# Designing a minibinder against an archaeal ribosome biogenesis protein

The target is a ribosome biogenesis protein from a Thermoplasmatota archaeon.

Target sequence: MLTLVLADCEVEVEAENIDSVRSKPEVVHFPLLLSQDSGLAEERELRTILHTRDGKIFQFESDAYIPDSLEKFKKLLIEATKGNTTPEGVRVFEKGLIETLDEQFGKKIVMTPKGGKEDPTDIFSRAEDYVVVIGGFRKGDFESPVYEWAEKQVSISDRLMKPWSVTAEILVGYRYCSFE

Starting binder sequence: DEDEDEDEEEEEEELEELYEEFAEEVKEILAELEKEGKPELYREIRALFMRAAKKYGVEEYFEDD

Predicted structure:
């Protein structure tokens, strides 16, 4: 099973702030569309977690529906944080990122340009569980202590990659091991 | 109103650049899968990306040979 975590995301989920210059919900929407429509999700081998900079945890199970449009996705985030009925397969918590990560099963990996270089197809072993942390931001570094949490720091490129590109590579790399 | 119109144009341009950049990354991933000799995985991943592109109305960025 793969638990994919987008940490320290550039998203503010209050209605008055979600469209501010500091909030880029597309940064997490694209990765979620890929993850939730993947063969991993279809086989119930995937959980995706978002950690927003304003302190929210969104947990998406494999069967969670992700709206096709960014505007509907923003509405999903806003409504979920208001404490209203959450969509099926989506849960929202106000707990720390590290506490959330420690509750997940798997080998602890953080994706970072500072890590040991590996081909995405070599990161994962067949029939193993992984918790993979990716920065949900386009620039800067993690604000949360994920480097102390991780068992391994992995780099897949010499260049700085965007969250959606790293997400795509991880989904492909994990799926590669499952494909025979 | 004028400020709102300018902000909307800048957001649309950022989204277009995002889609173009993402499509380029996807082509690199698919090329790597082809080089690794994984045709079933290649087809599955390509179909996934094309479904996502269709949802955004941006298939044209992915159809480049």
């Amino acid at each position: 099973m793969l638990t994919l975590v987008l940490a320290d995301c550039e998203v503010e989920v209050e209605a008055e702030n979600i469209d501010s210059v500091r909030s880029k919900p597309e940064v997490v929407h694209f990765p979620l569309l890929l993850s939730q429509d993947s063969g991993l999700a279809e086989e119930r081998e995937l959980r995706t977690i978002l950690h927003t900079r304003d302190g929210k945890i969104f947990q998406f199970e494999s069967d969670a529906y992700i709206p096709d449009s960014l505007e509907k996705f923003k509405k999903l985030l806003i409504e979920a944080t208001k404490g209203n009925t959450t969509p099926e397969g989506v849960r929202v918590f106000e707990k720390g990122l590290i506490e959330t990560l420690d509750e997940q099963f798997g080998k602890k990996i953080v994706m970072t340009p500072k890590g040991g270089k590996e081909d995405p197809t070599d990161i994962f072993s067949r029939a193993e569980d992984y918790v993979v942390v990716i920065g949900g931001f386009r620039k800067g570094d993690f604000e949360s202590p994920v480097y102390e949490w991780a068992e391994k720091q992995v780099s897949i490129s010499d260049r700085l990659m965007k969250p959606w590109s790293v997400t795509a590579e991880i989904l492909v790399g994990y799926r590669y091991c499952s494909f025979e | 109103d004028e400020d709102e119109d300018e902000d909307e144009e800048e957001e649309e341009e950022e989204l277009e650049e995002l889609y173009e950049e993402f499509a380029e990354e996807v082509k690199e991933i698919l090329a790597e899968l082809e080089k690794e000799g994984k045709p079933e995985l290649y087809r599955e991943i390509r179909a996934l990306f094309m479904r996502a592109a269709k949802k955004y109305g941006v298939e044209e960025y992915f159809e480049d040979d």

All structures and outcomes here are computer predictions, and none is a laboratory measurement.

## Trial 1

The binder's Tyr19 rests against target Phe30, its Lys38 lies against target Tyr176, and its Arg51 forms a salt bridge and a backbone hydrogen bond with target Asp37. What happens on changing tyrosine 19 to arginine, lysine 38 to histidine and arginine 51 to valine?

Result: The variant is predicted to bind worse, so the starting sequence remains the working design. No reliable bound structure emerges. Valine cannot reproduce arginine's polar bonds, which may matter, but any of the three replacements could be responsible.

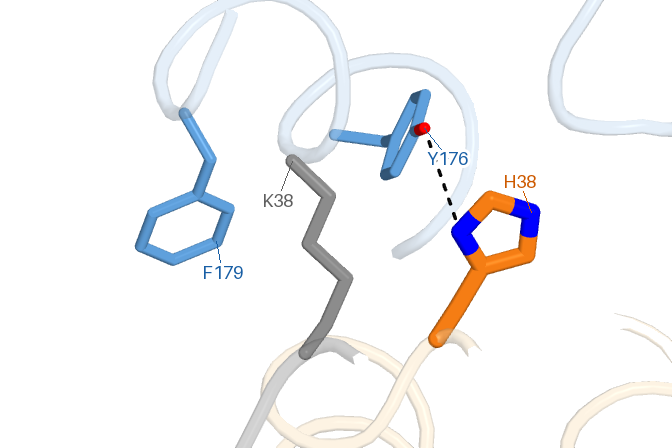
Lysine 38 to histidine near target Tyr176 and Phe179, with the old side chain in gray, the new one in orange and target residues in blue. These views use one predicted model apiece and draw its polar contacts as dashes; the text follows the consensus of the predictions, so the two can differ.

## Trial 2

In the binder's first helix, Leu18 touches target Glu26, Phe30 and Trp164. What does changing leucine 18 to phenylalanine do?

Result: Predicted affinity is about the same, and Leu18 stays. The ring keeps those neighbours and adds target Val27, while binder Glu21 gains a salt bridge to target Arg138. Extra contacts need not bring a net benefit.

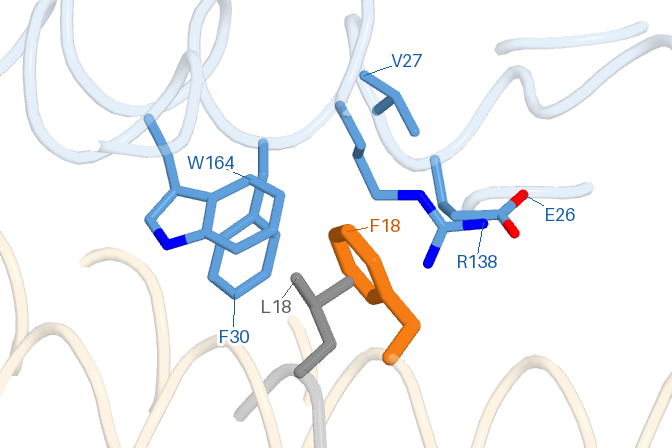
Leucine 18 to phenylalanine, with target Glu26, Val27, Phe30, Arg138 and Trp164.

## Trial 3

One helical turn along, binder Phe22 sits against target Leu34 and Trp164. How does the design respond to changing phenylalanine 22 to isoleucine?

Result: Computed binding goes up sharply, and Ile22 enters the working design. It keeps Trp164 and meets the target's Phe30 in place of Leu34. Binder Glu25 gains a hydrogen bond to Trp164, and the Glu21 bridge to target Arg138 appears again. A smaller hydrophobic side chain probably lets the helix settle better against these aromatic rings.

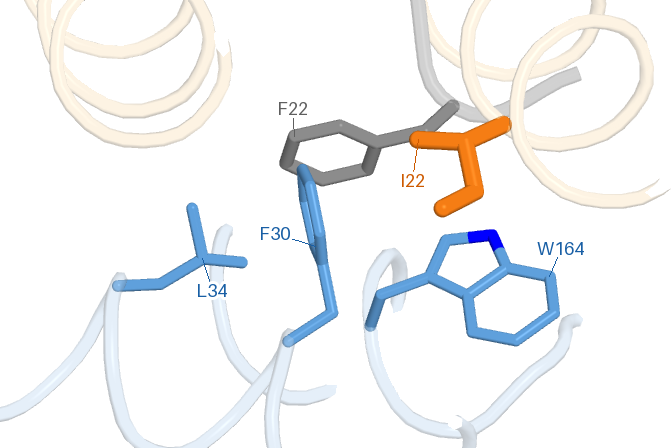
Phenylalanine 22 to isoleucine, with target Phe30, Leu34 and Trp164.

## Trial 4

In the second helix, binder Glu44 pairs with target Arg175 and touches Val172 and Tyr176. Binder Leu48 contacts target Leu34, Ser38 and Ala168, and binder Tyr56 hydrogen-bonds to target His29 while touching Phe30 and Leu33. What follows from changing glutamate 44 to leucine, leucine 48 to arginine and tyrosine 56 to phenylalanine?

Result: The combination is predicted to weaken binding greatly and is dropped. The complex is too uncertain to inspect. Removing a salt bridge, placing a charge in a largely nonpolar patch and deleting a bonding hydroxyl are all plausible causes.

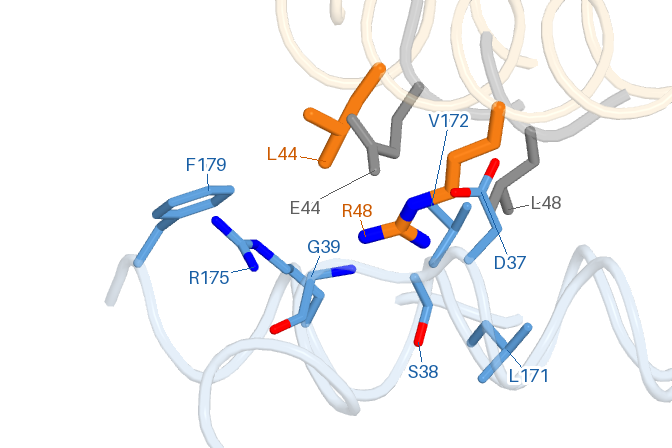
Leucine 48 to arginine and glutamate 44 to leucine, with target residues including Asp37, Ser38, Val172 and Arg175.

## Trial 5

Binder Leu15 touches target Glu26 and Leu70, binder Ile22 meets target Phe30 and Trp164, and Lys38 in the binder's loop now pairs with target Asp119. Where do we land with leucine 15 to isoleucine, isoleucine 22 to phenylalanine and lysine 38 to glutamate?

Result: This variant is far inferior by the score, with no dependable binding arrangement, and the working design stands. Restoring Phe22 undoes the replacement from trial 3, and Glu38 could repel Asp119, though their separate effects are unknown.

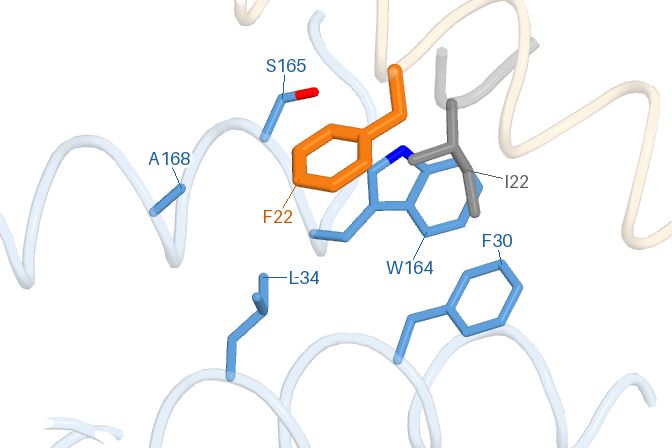
Isoleucine 22 to phenylalanine, with target Phe30, Leu34, Trp164, Ser165 and Ala168.

## Trial 6

Take binder Lys38 alone, with its salt bridge to target Asp119. What comes of changing lysine 38 to arginine?

Result: Computed binding holds roughly level, and lysine is retained. Arginine preserves the bridge and adds a hydrogen bond to target Thr121. Either positive side chain seems to serve here.

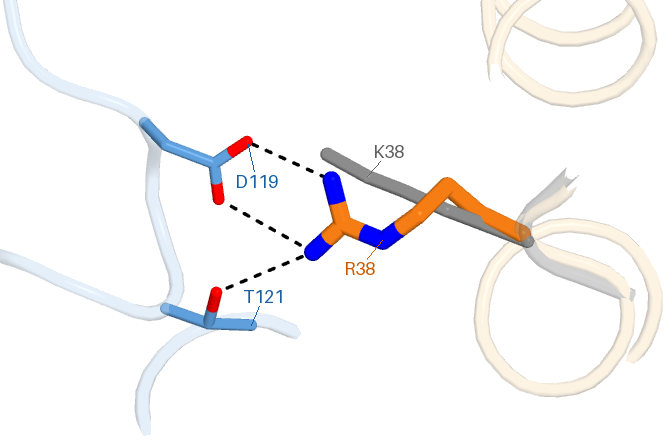
Lysine 38 to arginine, with target Asp119 and Thr121.

## Trial 7

Binder Ile29 lies against target Met161, Ser165 and Glu169. Does changing isoleucine 29 to leucine, its isomer, make a difference?

Result: Predicted affinity is lower, so Ile29 stays. Leucine keeps only Glu169. Although new contacts form elsewhere, binder Leu41 loses target Val172 and binder Ile45 loses target Ala168. Isoleucine branches closer to the backbone, and that shape probably fits this surface better.

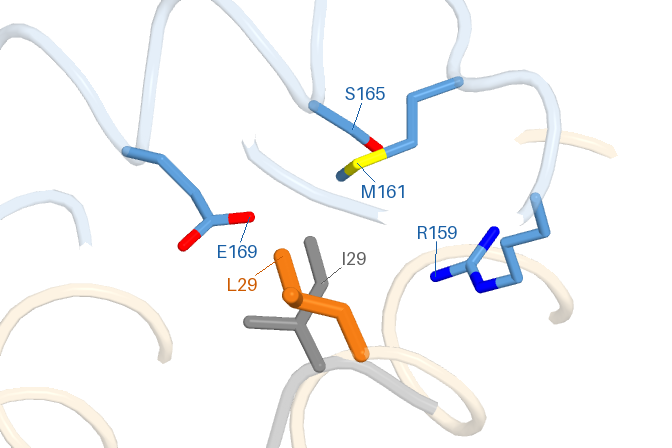
Isoleucine 29 to leucine, with target Arg159, Met161, Ser165 and Glu169.

## Trial 8

Early in the first helix, binder Glu14 now only grazes target Lys24. What should we expect from glutamate 14 to tyrosine?

Result: The design is predicted to bind better, and Tyr14 is carried forward. It rests against target Glu26 and hydrogen-bonds to both Glu26 and Arg138. The gain likely comes from giving an underused position a ring and a hydroxyl, and perhaps from removing a negative charge near Glu26.

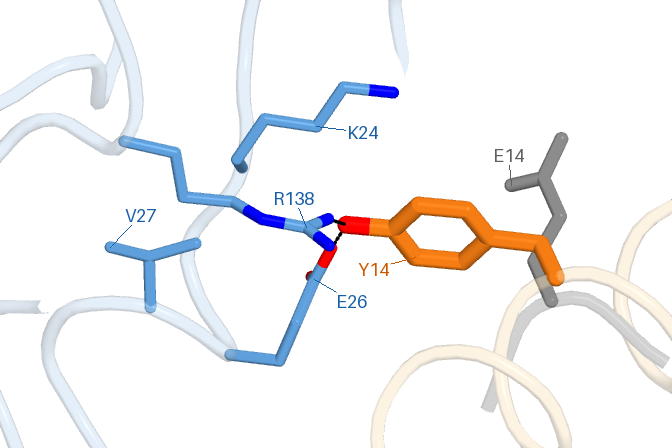
Glutamate 14 to tyrosine, with target Lys24, Glu26, Val27 and Arg138.

## Trial 9

Binder Glu44 runs past target Val172 and Tyr176 to its salt bridge with Arg175. How does changing glutamate 44 to aspartate play out?

Result: Computed binding goes down, and Glu44 is kept. Aspartate still touches Val172 but loses Tyr176 and the bridge, and binder Glu40 also loses Tyr176. The charge is unchanged, so the likely problem is a side chain one carbon too short.

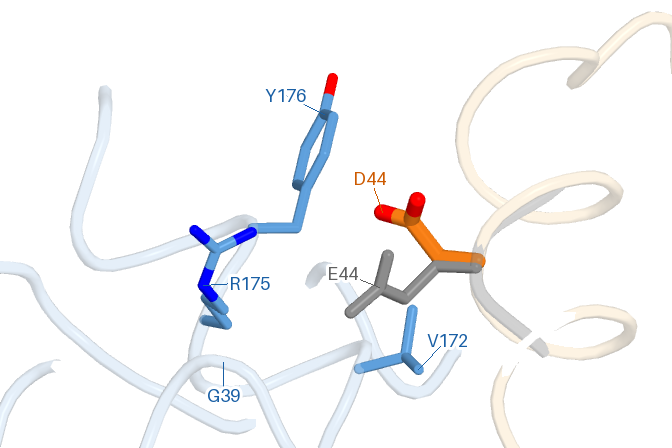
Glutamate 44 to aspartate, with target Gly39, Val172, Arg175 and Tyr176.

## Trial 10

Binder Leu18 and Ile22 both touch target Trp164, with target Glu26 and Phe30 as their respective other partners. Binder Glu28 pairs with target Arg159. What about leucine 18 to asparagine, isoleucine 22 to tryptophan and glutamate 28 to glutamine?

Result: Predicted affinity is much lower, and none is adopted. No trustworthy complex is obtained. Tryptophan may crowd a site where isoleucine outperforms phenylalanine, but losing hydrophobic Leu18 or the charge of Glu28 could also contribute.

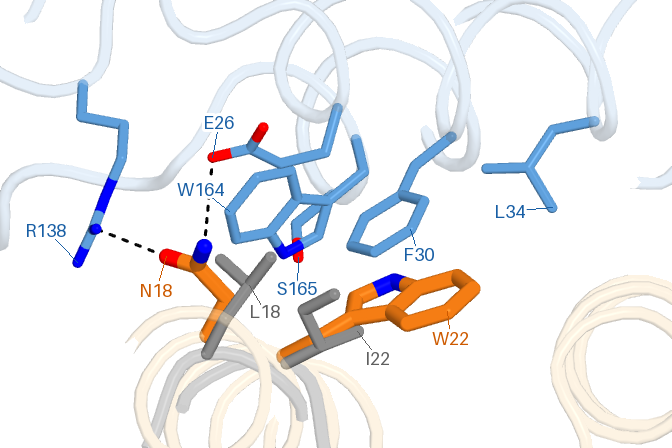
Leucine 18 to asparagine and isoleucine 22 to tryptophan, with target residues including Glu26, Phe30, Leu34 and Trp164.

## Trial 11

Binder Glu40 touches target Tyr176, and binder Lys55 pairs with target Asp37 and Asp68. Binder Tyr56 bonds to target His29 and lies against Phe30 and Leu33. What is the effect of glutamate 40 to glutamine, lysine 55 to arginine and tyrosine 56 to glutamate?

Result: The variant is about equal by the score, leaving the working design as it is. Gln40 still touches Tyr176. Arg55 keeps both bridges and adds a hydrogen bond to the backbone of target Ile66, while Glu56 keeps the His29 bond but gives up Phe30. Gains and losses may be cancelling.

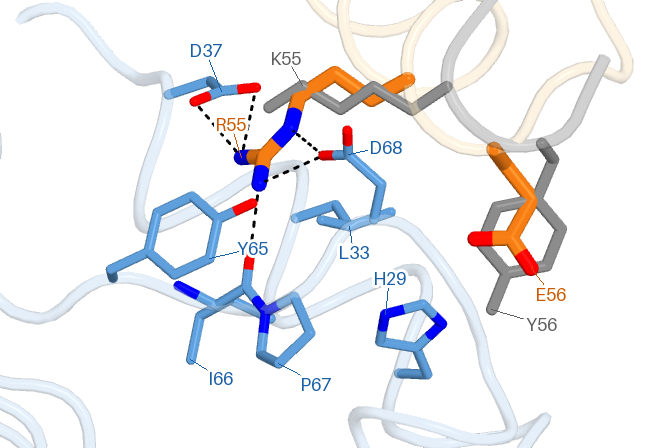
Lysine 55 to arginine and tyrosine 56 to glutamate, with target residues including His29, Leu33, Asp37, Ile66 and Asp68.

## Trial 12

Binder Glu8 has no lasting contact with the target, binder Lys38 pairs with target Asp119, and binder Leu41 touches target Val172 and Tyr176. How does the design fare with glutamate 8 to aspartate, lysine 38 to arginine and leucine 41 to alanine?

Result: Together they are predicted to strengthen binding, and all three join the working design. Asp8 stays out of contact, Arg38 rests against target Thr121 without the Asp119 bridge, and Ala41 keeps both of leucine's partners. Binder Glu44 gains a hydrogen bond to the backbone of target Gly39, while binder Tyr14 and Arg51 lose theirs to target Arg138 and Asp37. The smaller residue at 41 may let the second helix reseat, but no replacement can be credited alone.

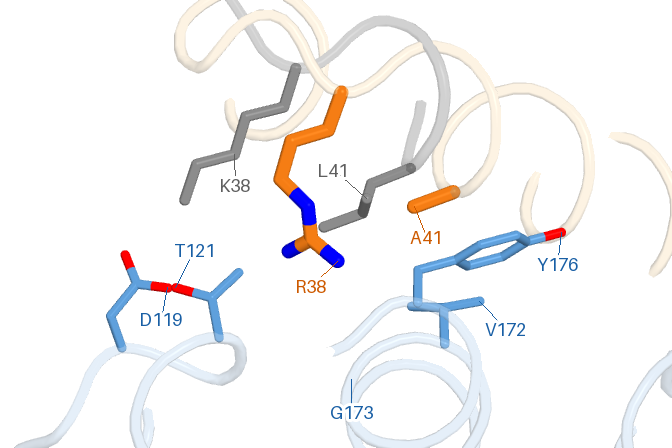
Leucine 41 to alanine and lysine 38 to arginine, with target Asp119, Thr121, Val172, Gly173 and Tyr176.

## Trial 13

Binder Glu25 touches target Lys162 and hydrogen-bonds to Trp164 and Ser165. What happens with glutamate 25 to tryptophan?

Result: Computed binding goes down steeply, so Glu25 remains. The ring contacts target Leu160, Ser165 and Ala168 but makes neither hydrogen bond, and binder Ala41 loses target Val172 and Tyr176. Its bulk probably shifts the binder as well as displacing polar interactions.

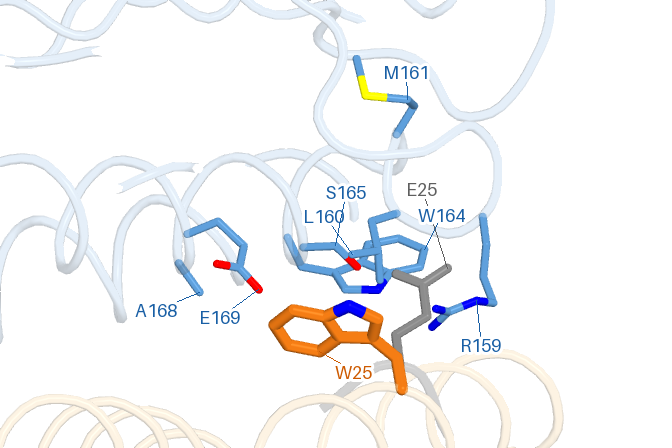
Glutamate 25 to tryptophan, with target residues including Leu160, Trp164, Ser165 and Ala168.

## Trial 14

Binder Glu21 forms salt bridges with target Arg138 and Lys162, binder Arg38 touches target Thr121, and binder Ala52 sits against target Phe30 and Leu33. What results from glutamate 21 to proline, arginine 38 to threonine and alanine 52 to tyrosine?

Result: The variant is predicted to bind far worse and is set aside. Its placement on the target is unresolved. Proline removes the charge and may distort the helix, and tyrosine may not fit alanine's space, but the causes cannot be separated.

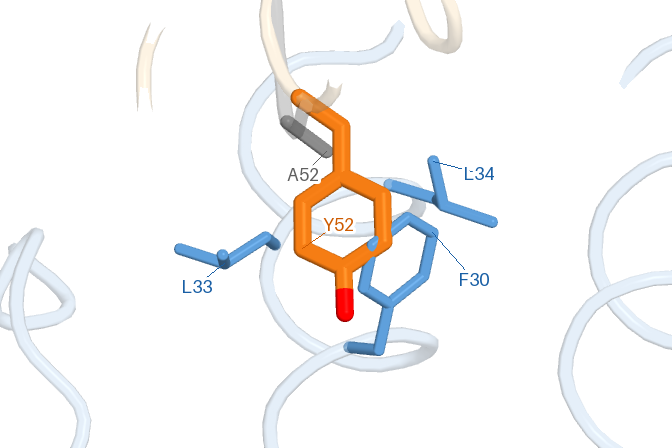
Alanine 52 to tyrosine, with the variant laid onto the earlier design's pose beside target Phe30, Leu33 and Leu34.

## Trial 15

Near the start of the second helix, binder Ala41 touches target Val172 and Tyr176. What does changing alanine 41 to proline do?

Result: Predicted affinity is essentially unchanged, and alanine stays. Proline keeps both contacts. It is probably tolerated because a helix's first turn does not need the backbone hydrogen that proline lacks.

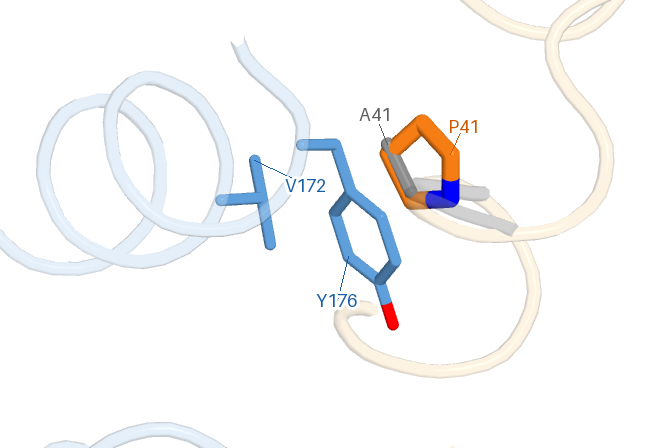
Alanine 41 to proline, with target Val172 and Tyr176.

## Trial 16

Binder Glu24 has no persistent target partner, binder Glu25 bonds to target Trp164 and Ser165, and binder Ala41 meets target Val172 and Tyr176. What do we get from glutamate 24 to glutamine, glutamate 25 to asparagine and alanine 41 to glutamine?

Result: Computed binding stays about the same, and the working design is unchanged. Gln24 remains out of contact, Asn25 keeps only the Trp164 bond, and Gln41 keeps both neighbours. Binder Arg38 regains target Asp119, perhaps offsetting losses elsewhere. Position 25 apparently can do without its charge in this combination.

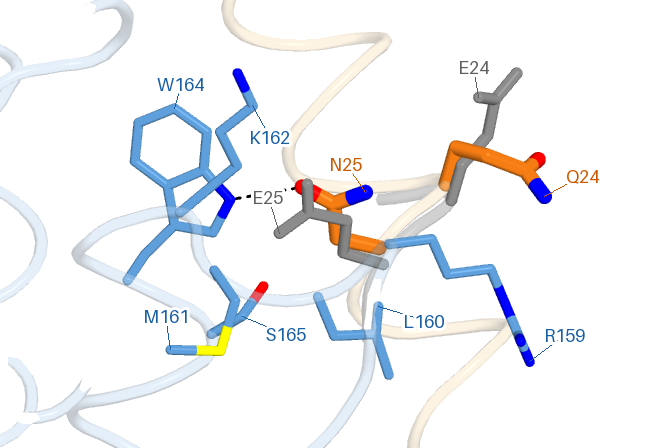
Glutamate 25 to asparagine and glutamate 24 to glutamine, with target residues including Lys162, Trp164 and Ser165.

## The final design

The best design overall comes from trial 12. It carries Asp8, Tyr14, Ile22, Arg38 and Ala41, has a confidently modelled interface, and is predicted to bind far better than the starting sequence.

Final binder sequence: DEDEDEDDEEEEEYLEELYEEIAEEVKEILAELEKEGRPEAYREIRALFMRAAKKYGVEEYFEDD

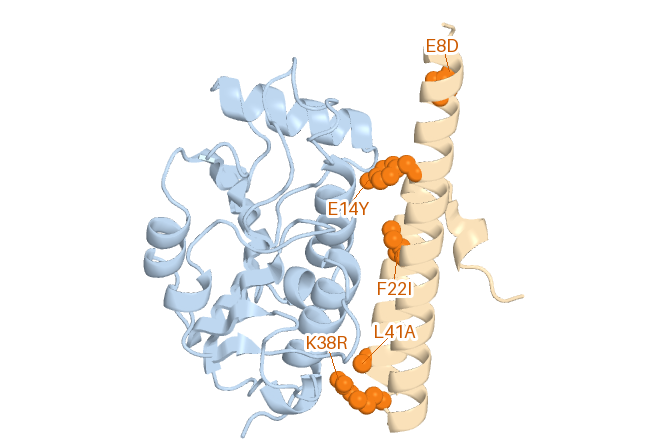
The final complex, with the target in pale blue, the binder in pale orange and side chains that differ from the start as orange spheres.

## What the target wants from a binder

The predictions favor a hydrophobic centre against the target's Phe30, Leu33, Leu34, Trp164, Ala168 and Val172, supplied by binder Leu18, Ile22, Ile45, Leu48, Phe49 and Ala52. Shape matters: isoleucine is preferred to phenylalanine at 22 and to leucine at 29. Positions 45 and 49 are never varied, so their role rests on contacts alone.

Around that centre, the predictions favor tyrosine at binder 14 bonding to target Glu26, a polar residue at binder 25 bonding to target Trp164, and glutamate at binder 44 reaching target Arg175. The modelled interface also pairs binder Glu21 with target Arg138 and Lys162, binder Glu28 with target Arg159, and binder Arg51 and Lys55 with target Asp37 and Asp68. Binder 56 keeps a hydrogen bond to target His29 as either tyrosine or glutamate. There is latitude at binder 38, which accepts lysine or arginine, and at 41, where alanine, proline and glutamine appear comparable.

The predictions argue against large aromatic side chains at binder 22 and 25, leucine at 29 and aspartate at 44. With less certainty, since these replacements come only in groups, they discourage proline in the middle of the first helix, a charge at 48 and a bulky residue at 52.